# Substitutions in a nanobody designed against a Mucilaginibacter YciI family protein

The target was a YciI family protein from Mucilaginibacter, possibly a single domain of it.

Target sequence: MQYIVTGYDFTDEGAVQRRLNVRPHHLDFARATKAAGNLISAAAILNEEGNAVGSVMFLQFETEEELNAWKSAEPYVTQGVWETVDVKPARVADL

Starting nanobody (VHH): QVQLVESGGGSVQAGGSLRLSCVASGDTFSVYAMGWFRQAPGKEREGVAALFVFPGVTYYADSVKGRFTVSLDNAKNTVYLQMNSLKPEDTALYYCAAQVVLNFKLLRPSAYQYWGQGTQVTVSA

Predicted structure:
């Protein structure tokens, strides 16, 4: 099953610095997730000023249990970068 | 490059408790997850409990939820399995395993690269 996962950052005064501090860990985890075959693509969501305010990730897992395991270990979740996480089932176009 | 040594197995009457330990050594900083597995005679090895080393989130097979607790002491590189309310069907050889290649199937033996020798748990009626 494929998923669109959207993380929306916190908006407190420390949120931007927290994303920057956690980003190296997030990218290492994302690279490992991609090597495992579970990450299709990812992007930062930018505001009008070009600053990151969230993330979108295209993921695939055989079970929802695996998706939940991924979410529980994701550094942007565990270290308080994303305030909310939206998960939608998806069919990623083969382009 | 990861060595795992289990201990704490033994015989106990139904309703009793045991605590298993697994000491990890070698290249332990590369470990994503630790898991406990068991194999009864004539059966396939099955996942019992596991955790991600960071942040310590735990996972359990339905058959042991509420009775077993997995935990990690990072300072000692030791993972524990506390087994309470033991039943005869819990009788098995229990294995510790370490995952160094990320895989989200935490209770699947195929998701793990390093294995201990096993410790026997026997639960009598």
């Amino acid at each position: 099953m494929q998923y669109i996962v959207t993380g929306y950052d916190f908006t407190d005064e420390g949120a931007v610095q927290r994303r920057l501090n956690v980003r190296p860990h997030h990218l290492d985890f994302a690279r490992a997730t991609k090597a495992a075959g579970n990450l299709i693509s990812a992007a930062a969501i930018l505001n009008e000023e070009g600053n990151a305010v969230g993330s979108v990730m295209f993921l695939q897992f055989e079970t929802e249990e695996e998706l939940n395991a991924w979410k529980s270990a994701e550094p942007y979740v565990t270290q308080g970068v994303w305030e909310t996480v939206d998960v939608k089932p998806a069919r990623v176009a083969d382009l | 490059q990861v060595q795992l040594v289990e201990s704490g197995g033994g015989s106990v009457q139904a309703g009793g408790s045991l605590r298993l330990s697994c000491v990890a050594s070698g290249d332990t900083f590369s470990v994503y997850a630790m898991g406990w597995f068991r194999q009864a005679p004539g059966k396939e090895r099955e996942g019992v409990a596991a955790l991600f080393v960071f942040p310590g989130v735990t996972y359990y097979a339905d058959s042991v939820k509420g009775r077993f607790t997995v935990s990690l002491d990072n300072a000692k590189n030791t993972v524990y399995l506390q087994m309470n309310s033991l039943k005869p069907e819990d009788t098995a050889l229990y294995y510790c395993a370490a995952q160094v290649v990320l895989n989200f199937k935490l209770l699947r033996p195929s998701a793990y690269q390093y294995w201990g020798q096993g410790t026997q748990v026997t639960v009598s009626a």

The site was mainly helical, including target Phe29, Ala32, Thr33, Glu66, Ala69, Trp70, Ser72, Ala73 and Thr78, with Phe61 on a strand and Asn38 and Glu62 in loops. Residues were numbered sequentially along each chain, not by an antibody scheme. All structures and binding effects were model predictions, and experiments might show otherwise.

Each variant was made from, and compared with, the best design so far, termed the parent sequence. Substitutions always refer to the binder.

## S30D/F104G/K105F

S30D/F104G/K105F greatly impaired predicted binding, and no reliable pose was obtained. In CDR3, Phe104 had packed against target Phe29, Thr33, Asn38, Phe61, Glu66, Ala69 and Trp70, while Lys105 formed a salt bridge with target Glu62. Removing both the ring and the charge plausibly explained the loss. Ser30 in CDR1 had made no stable contact.

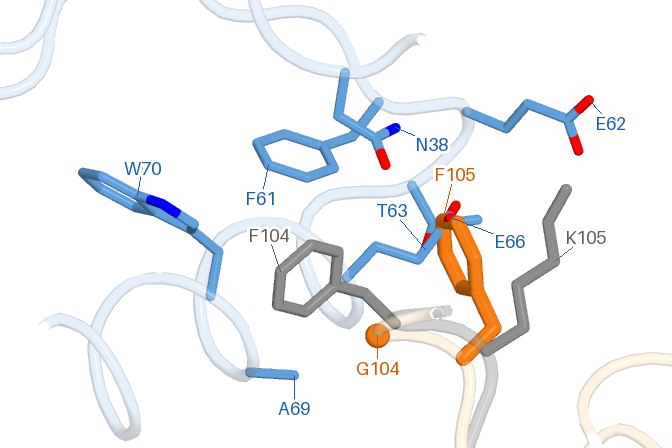
F104G/K105F overlaid on the parent pose near target Phe61, Glu62, Glu66 and Trp70, with old side chains gray, new ones orange and target residues blue. Here and below, any dashes link polar atoms that lie close in one sampled model; the text counts only contacts that most of the models share.

## F54T/Y59D/K105R

Within the binder, F54T/Y59D/K105R sharply decreased predicted affinity, leaving the pose uncertain. In CDR2, Phe54 had only grazed target Thr78 and Gln79, but Tyr59 had packed on target Ala69 and hydrogen-bonded to Ser72. Aspartate may have been too short to replace it. Arginine preserved the charge at 105, although its own effect could not be separated.

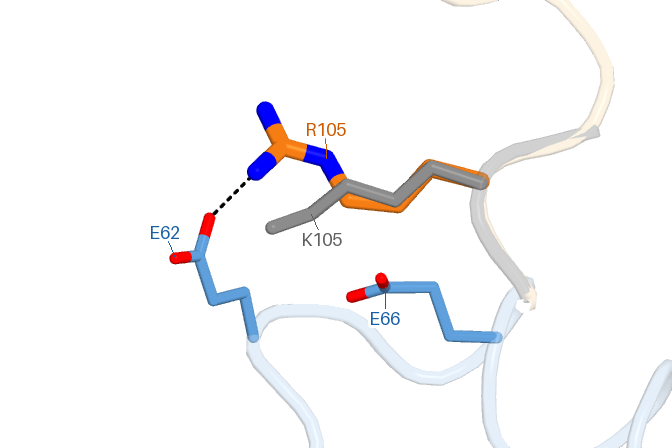
K105R beside target Glu62 and Glu66.

## Y59H/Q113D

For Y59H/Q113D, modelled binding improved, and this variant became the parent sequence. His59, a smaller polar ring, retained the packing on target Ala69 and the hydrogen bond to Ser72. Binder Leu106 gained contact with target Ala69, perhaps reflecting a closer fit. Position 113 in CDR3 had no persistent contact before or after, and neither substitution could be credited alone.

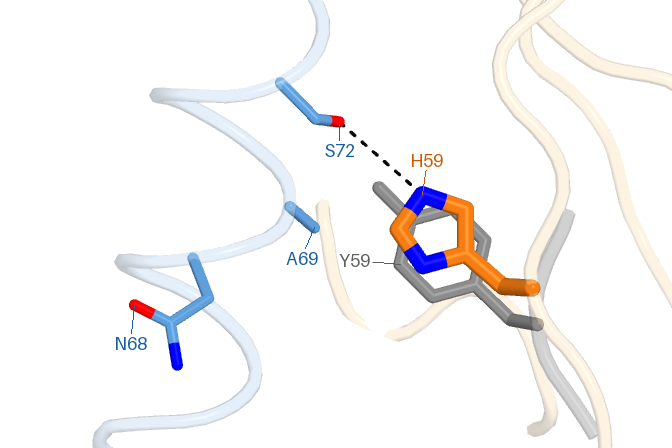
Y59H with target Asn68, Ala69 and Ser72.

## M34Y/H59Y/K105F

M34Y/H59Y/K105F was a large predicted regression from the parent sequence and could not be placed with confidence. Met34 in CDR1 had no stable target contact, and Tyr59 had been accommodated in the starting design. Suspicion therefore fell on Phe105, which could not reproduce the salt bridges that the parent's lysine made with target Glu62 and Glu66.

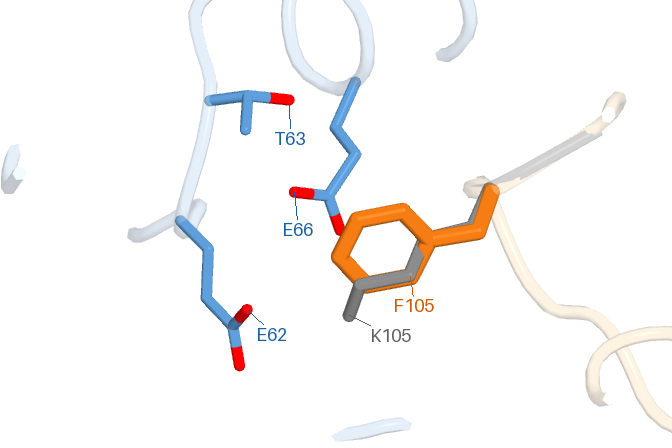
K105F near target Glu62, Thr63 and Glu66.

## M34Y/H59Y/N103G

Compared with the parent sequence, the binder carrying M34Y/H59Y/N103G showed a loss of predicted affinity. Tyr59 kept the contacts with target Ala69 and Ser72, but binder Leu106 lost its packing on Ala69. Positions 34 and 103 remained out of contact. The decline was milder than in the preceding variant, consistent with a benefit from retaining Lys105.

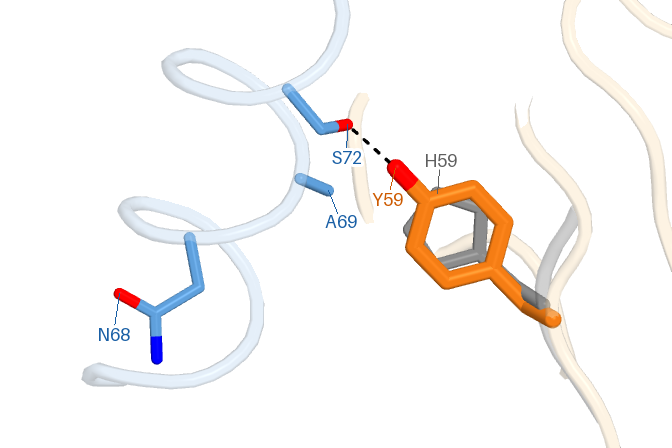
H59Y with target Asn68, Ala69 and Ser72.

## V101P/D113Q

With V101P/D113Q, computed binding stayed about the same, and the parent sequence was kept. Neither CDR3 position engaged the target steadily before or after. Since restoring Gln113 had no evident cost, His59 was the likelier source of the earlier gain, although Pro101 could have masked an effect.

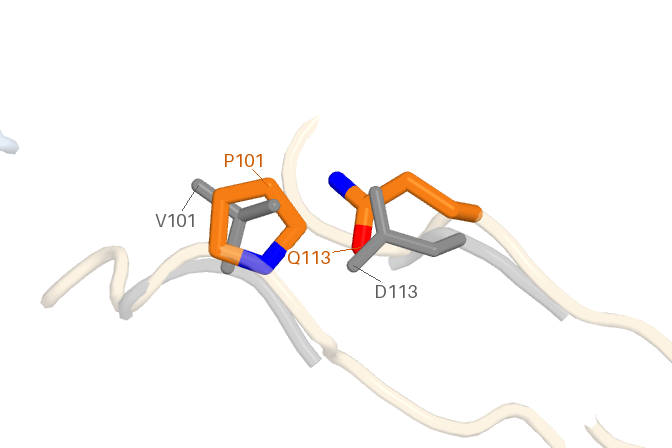
V101P/D113Q, with no target residue close enough to be drawn.

## F52W/F104K/K105N

F52W/F104K/K105N severely weakened predicted binding and gave no dependable pose. Phe52 in CDR2 had rested on target Ala69 and Ala73, where tryptophan may have been too bulky. Lys104 brought a charge to the position that had filled a largely hydrophobic pocket, and neutral Asn105 could not form salt bridges with the target glutamates.

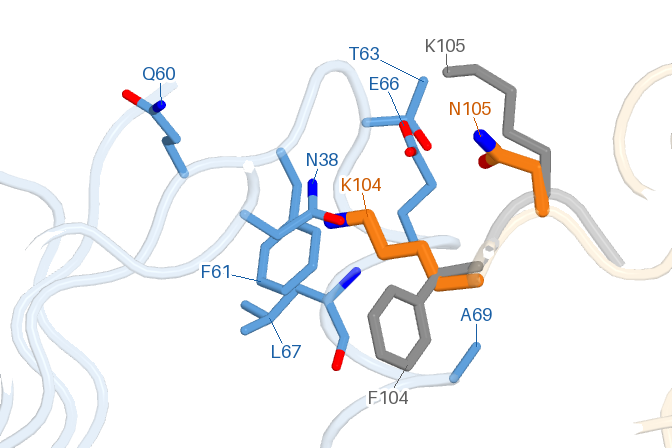
F104K/K105N overlaid on the parent pose near target Asn38, Phe61, Glu66 and Ala69.

## P55L/K105H

The P55L/K105H change greatly decreased the binder's expected affinity, and its placement was unresolved. Pro55 had packed on target Ala73 and Thr78 and may also have constrained the CDR2 loop. Histidine, shorter than lysine and mostly neutral, was probably a poor partner for target Glu62 and Glu66.

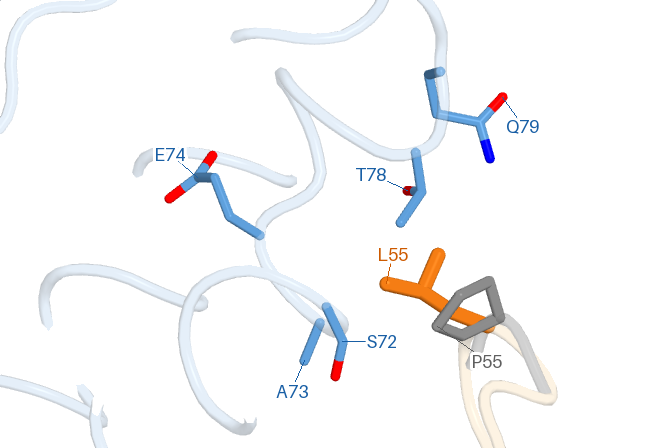
P55L near target Ser72, Ala73, Thr78 and Gln79.

## F52Y/F54A/V57F

For F52Y/F54A/V57F, predicted binding worsened markedly. Tyr52 still packed on target Ala69 and Ala73, and Phe57 on Ser72, but Ala54 lost the contact that phenylalanine had made with target Gln79. Binder Tyr32, Pro55 and His59 also disengaged from target Ala32, Ala73 and Ala69, respectively. The added bulk in CDR2 may have displaced the binder.

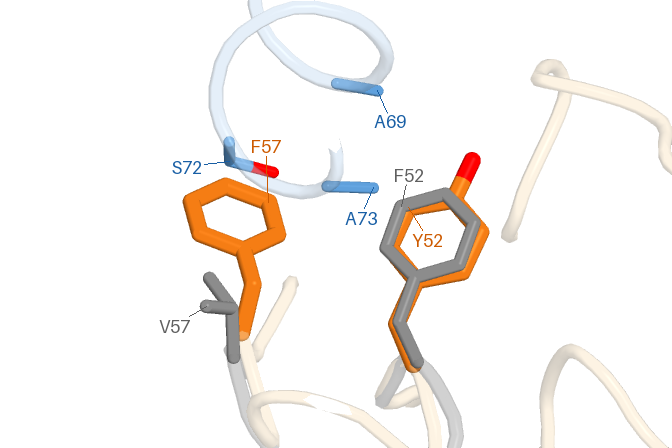
F52Y/V57F against target Ala69, Ser72 and Ala73.

## F54I/L102V/L106E

F54I/L102V/L106E fell far behind the parent sequence in modelled binding, without a trustworthy pose. Phe54 had contacted target Gln79, Leu102 had covered target Phe29 and Ala32, and Leu106 had met target Ala69. Shortening one CDR3 leucine and replacing the other with a charged residue probably compromised this nonpolar packing.

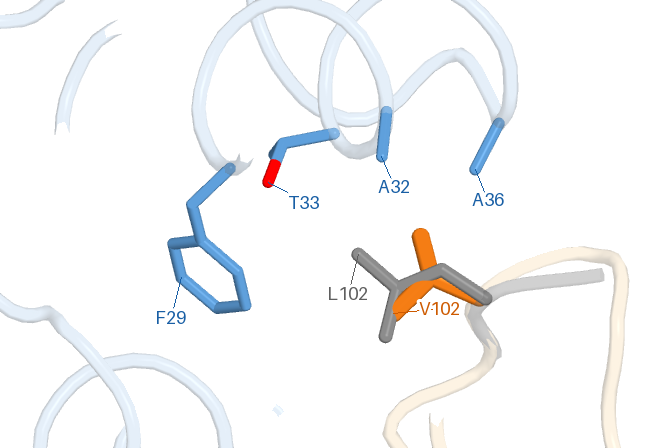
L102V near target Phe29, Ala32, Thr33 and Ala36.

## V57T/K105L

Relative to the parent sequence, V57T/K105L lost predicted affinity. Thr57 added a hydrogen bond to the backbone of target Ser72, and binder Phe54 gained packing on target His25 and Pro75. Leu105 lay against target Glu65 and Glu66 but formed no salt bridges, and binder Leu106 lost contact with target Ala69. These losses apparently outweighed the new contacts.

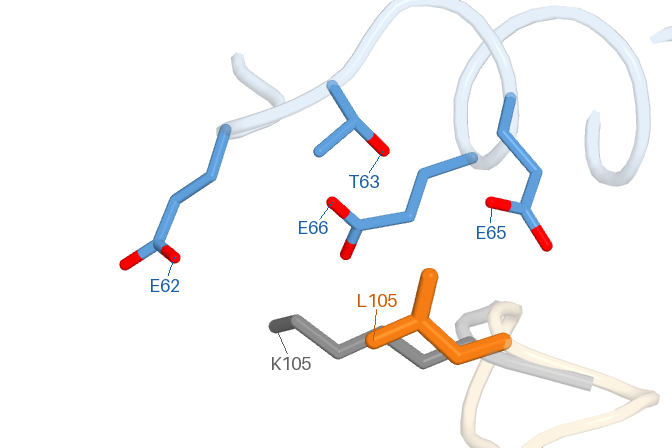
K105L with target Glu62, Glu65 and Glu66.

## V57T

With V57T alone, predicted binding went up, and the substitution was carried forward. Valine had only packed on target Ser72. Threonine, similar in shape but bearing a hydroxyl, kept that packing and added hydrogen bonds to the serine, including its backbone. This result also identified K105L as the detrimental substitution in the preceding variant.

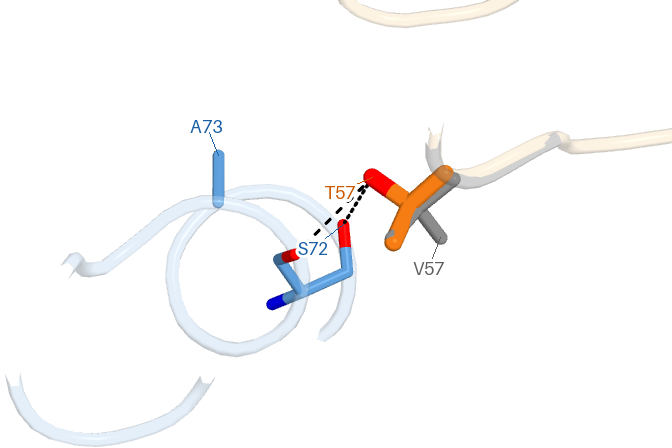
V57T beside target Ser72 and Ala73.

## F104D/K105H

F104D/K105H strongly impaired computed binding, and no convincing pose emerged. Aspartate replaced the ring that had packed among target Phe29, Phe61 and Trp70 with a small, negatively charged side chain, probably unfavorable near target Glu66. His105 was again unlikely to sustain the lysine's salt bridges.

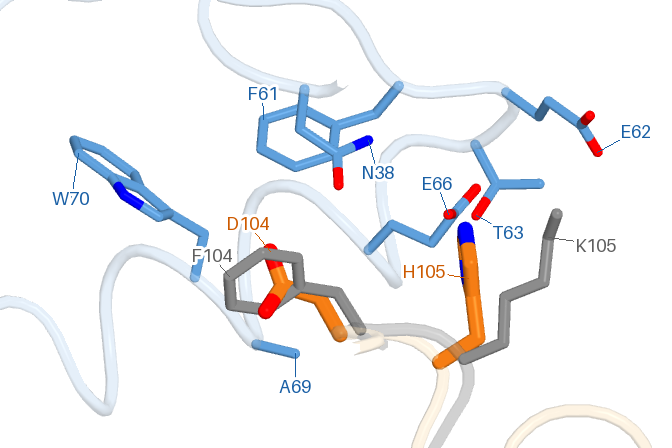
F104D/K105H overlaid on the parent pose near target Phe61, Glu62, Glu66 and Trp70.

## V101K/R108K

V101K/R108K increased the binder's predicted affinity, and both substitutions entered the parent sequence. Neither CDR3 position made a lasting target contact before or after, so the contacts did not explain the gain.

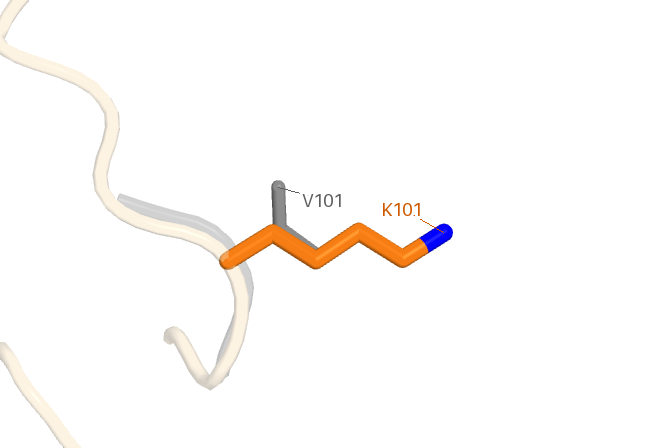
V101K, with no target residue close enough to be drawn.

## F29S/Y32W/F54Q

For F29S/Y32W/F54Q, modelled binding improved, giving a new parent sequence. In CDR1, Tyr32 had packed only on target Ala32, whereas the larger Trp32 also reached target Phe29. This extra aromatic packing was a plausible but unisolated cause. Binder position 29 stayed out of contact, position 54 still just brushed target Ala73, and binder Pro55 lost its packing on that alanine.

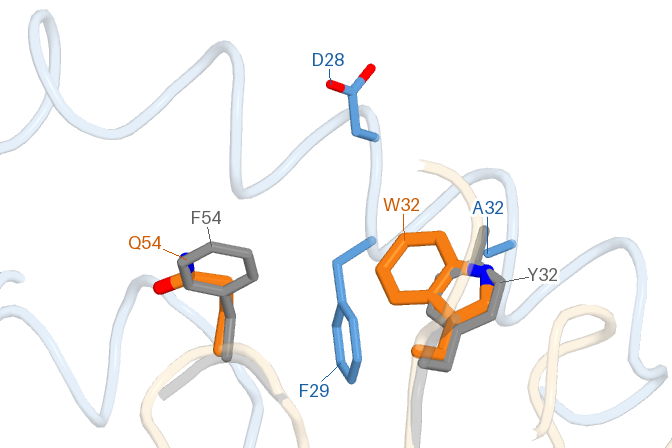
Y32W/F54Q with target Asp28, Phe29 and Ala32.

## W32V/F52V/T57Q

W32V/F52V/T57Q was predicted to be a substantial step back from the parent sequence. Val32 no longer reached target Phe29 or Ala32, and Val52 kept target Ala73 but lost Ala69, as expected of smaller side chains. Gln57 packed on target Ser72 and Ala73 without threonine's hydrogen bonds. Binder His59 also lost its hydrogen bond, and Phe104 its contact with target Asn38, although Pro55 regained target Ala73.

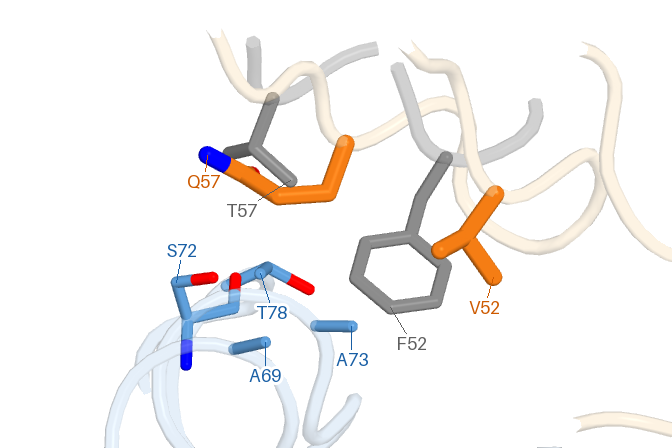
F52V/T57Q near target Ala69, Ser72, Ala73 and Thr78.

## N103S

Against the parent sequence, N103S showed essentially no change in predicted affinity and was not adopted. Although it lay between the interface residues Leu102 and Phe104, binder position 103 made no sustained target contact with either small polar side chain.

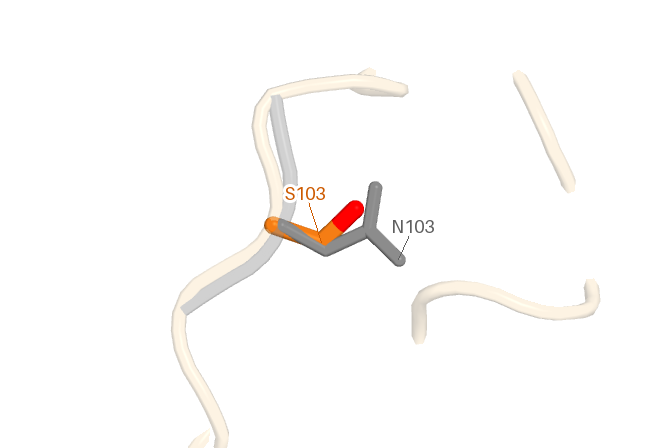
N103S, with no target residue close enough to be drawn.

## T57N/H59L/L102S

With T57N/H59L/L102S, expected binding dropped steeply. Asn57 packed on target Ser72 and Ala73, and Leu59 on Ala69, but neither hydrogen-bonded to Ser72. Ser102 kept contact with target Ala32 and bonded to its backbone, but lost Phe29. Binder Phe104 exchanged target Asn38 and Ala69 for Ala36, Leu106 lost target Ala69, and Pro55 regained target Ala73. The new contacts apparently could not compensate for the weakened network.

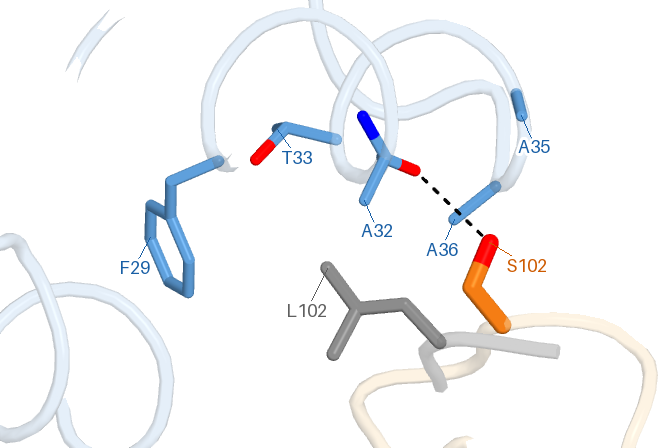
L102S near target Phe29, Ala32, Thr33 and Ala36.

## Final design and requirements of the site

The best design carried F29S/Y32W/F54Q/V57T/Y59H/V101K/R108K/Q113D. It was predicted to bind far better than the starting nanobody, with a confidently modelled interface.

Final sequence: QVQLVESGGGSVQAGGSLRLSCVASGDTSSVWAMGWFRQAPGKEREGVAALFVQPGTTHYADSVKGRFTVSLDNAKNTVYLQMNSLKPEDTALYYCAAQVKLNFKLLKPSAYDYWGQGTQVTVSA

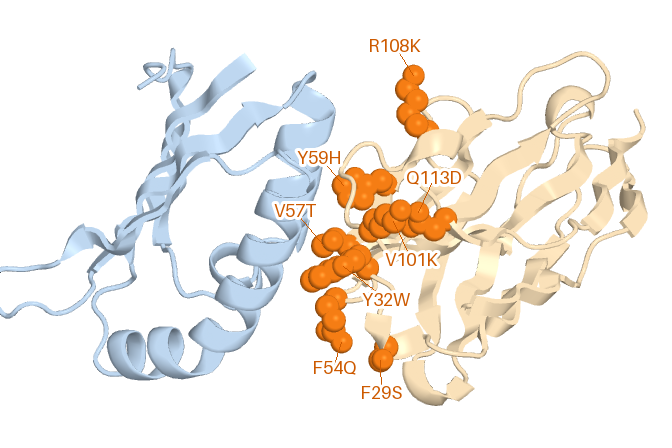
The final complex, with the target pale blue, the binder pale orange and side chains that differ from the start as orange spheres.

The predictions favored a hydrophobic center: binder Phe104 among target Phe29, Phe61 and Trp70, with Leu102 and a large aromatic at 32 covering target Phe29 and Ala32. Binder Phe52 and Leu106 supplied nonpolar packing on target Ala69, and Pro55 on target Thr78. Polar partners were preferred alongside, namely binder Lys105 for target Glu62 and Glu66, and Thr57 and His59 for hydrogen bonds to target Ser72. Binder positions 101, 103, 108 and 113 made no stable contact and appeared more tolerant.

The predictions disfavored replacing Lys105, putting glycine or a charge at 104, shrinking the side chains at 32, 52 or 102, and adding bulk at 57 or giving up the hydrogen bonds to target Ser72. Only the effects of V57T, K105L and N103S were isolated, so the other preferences remained inferences from combined substitutions.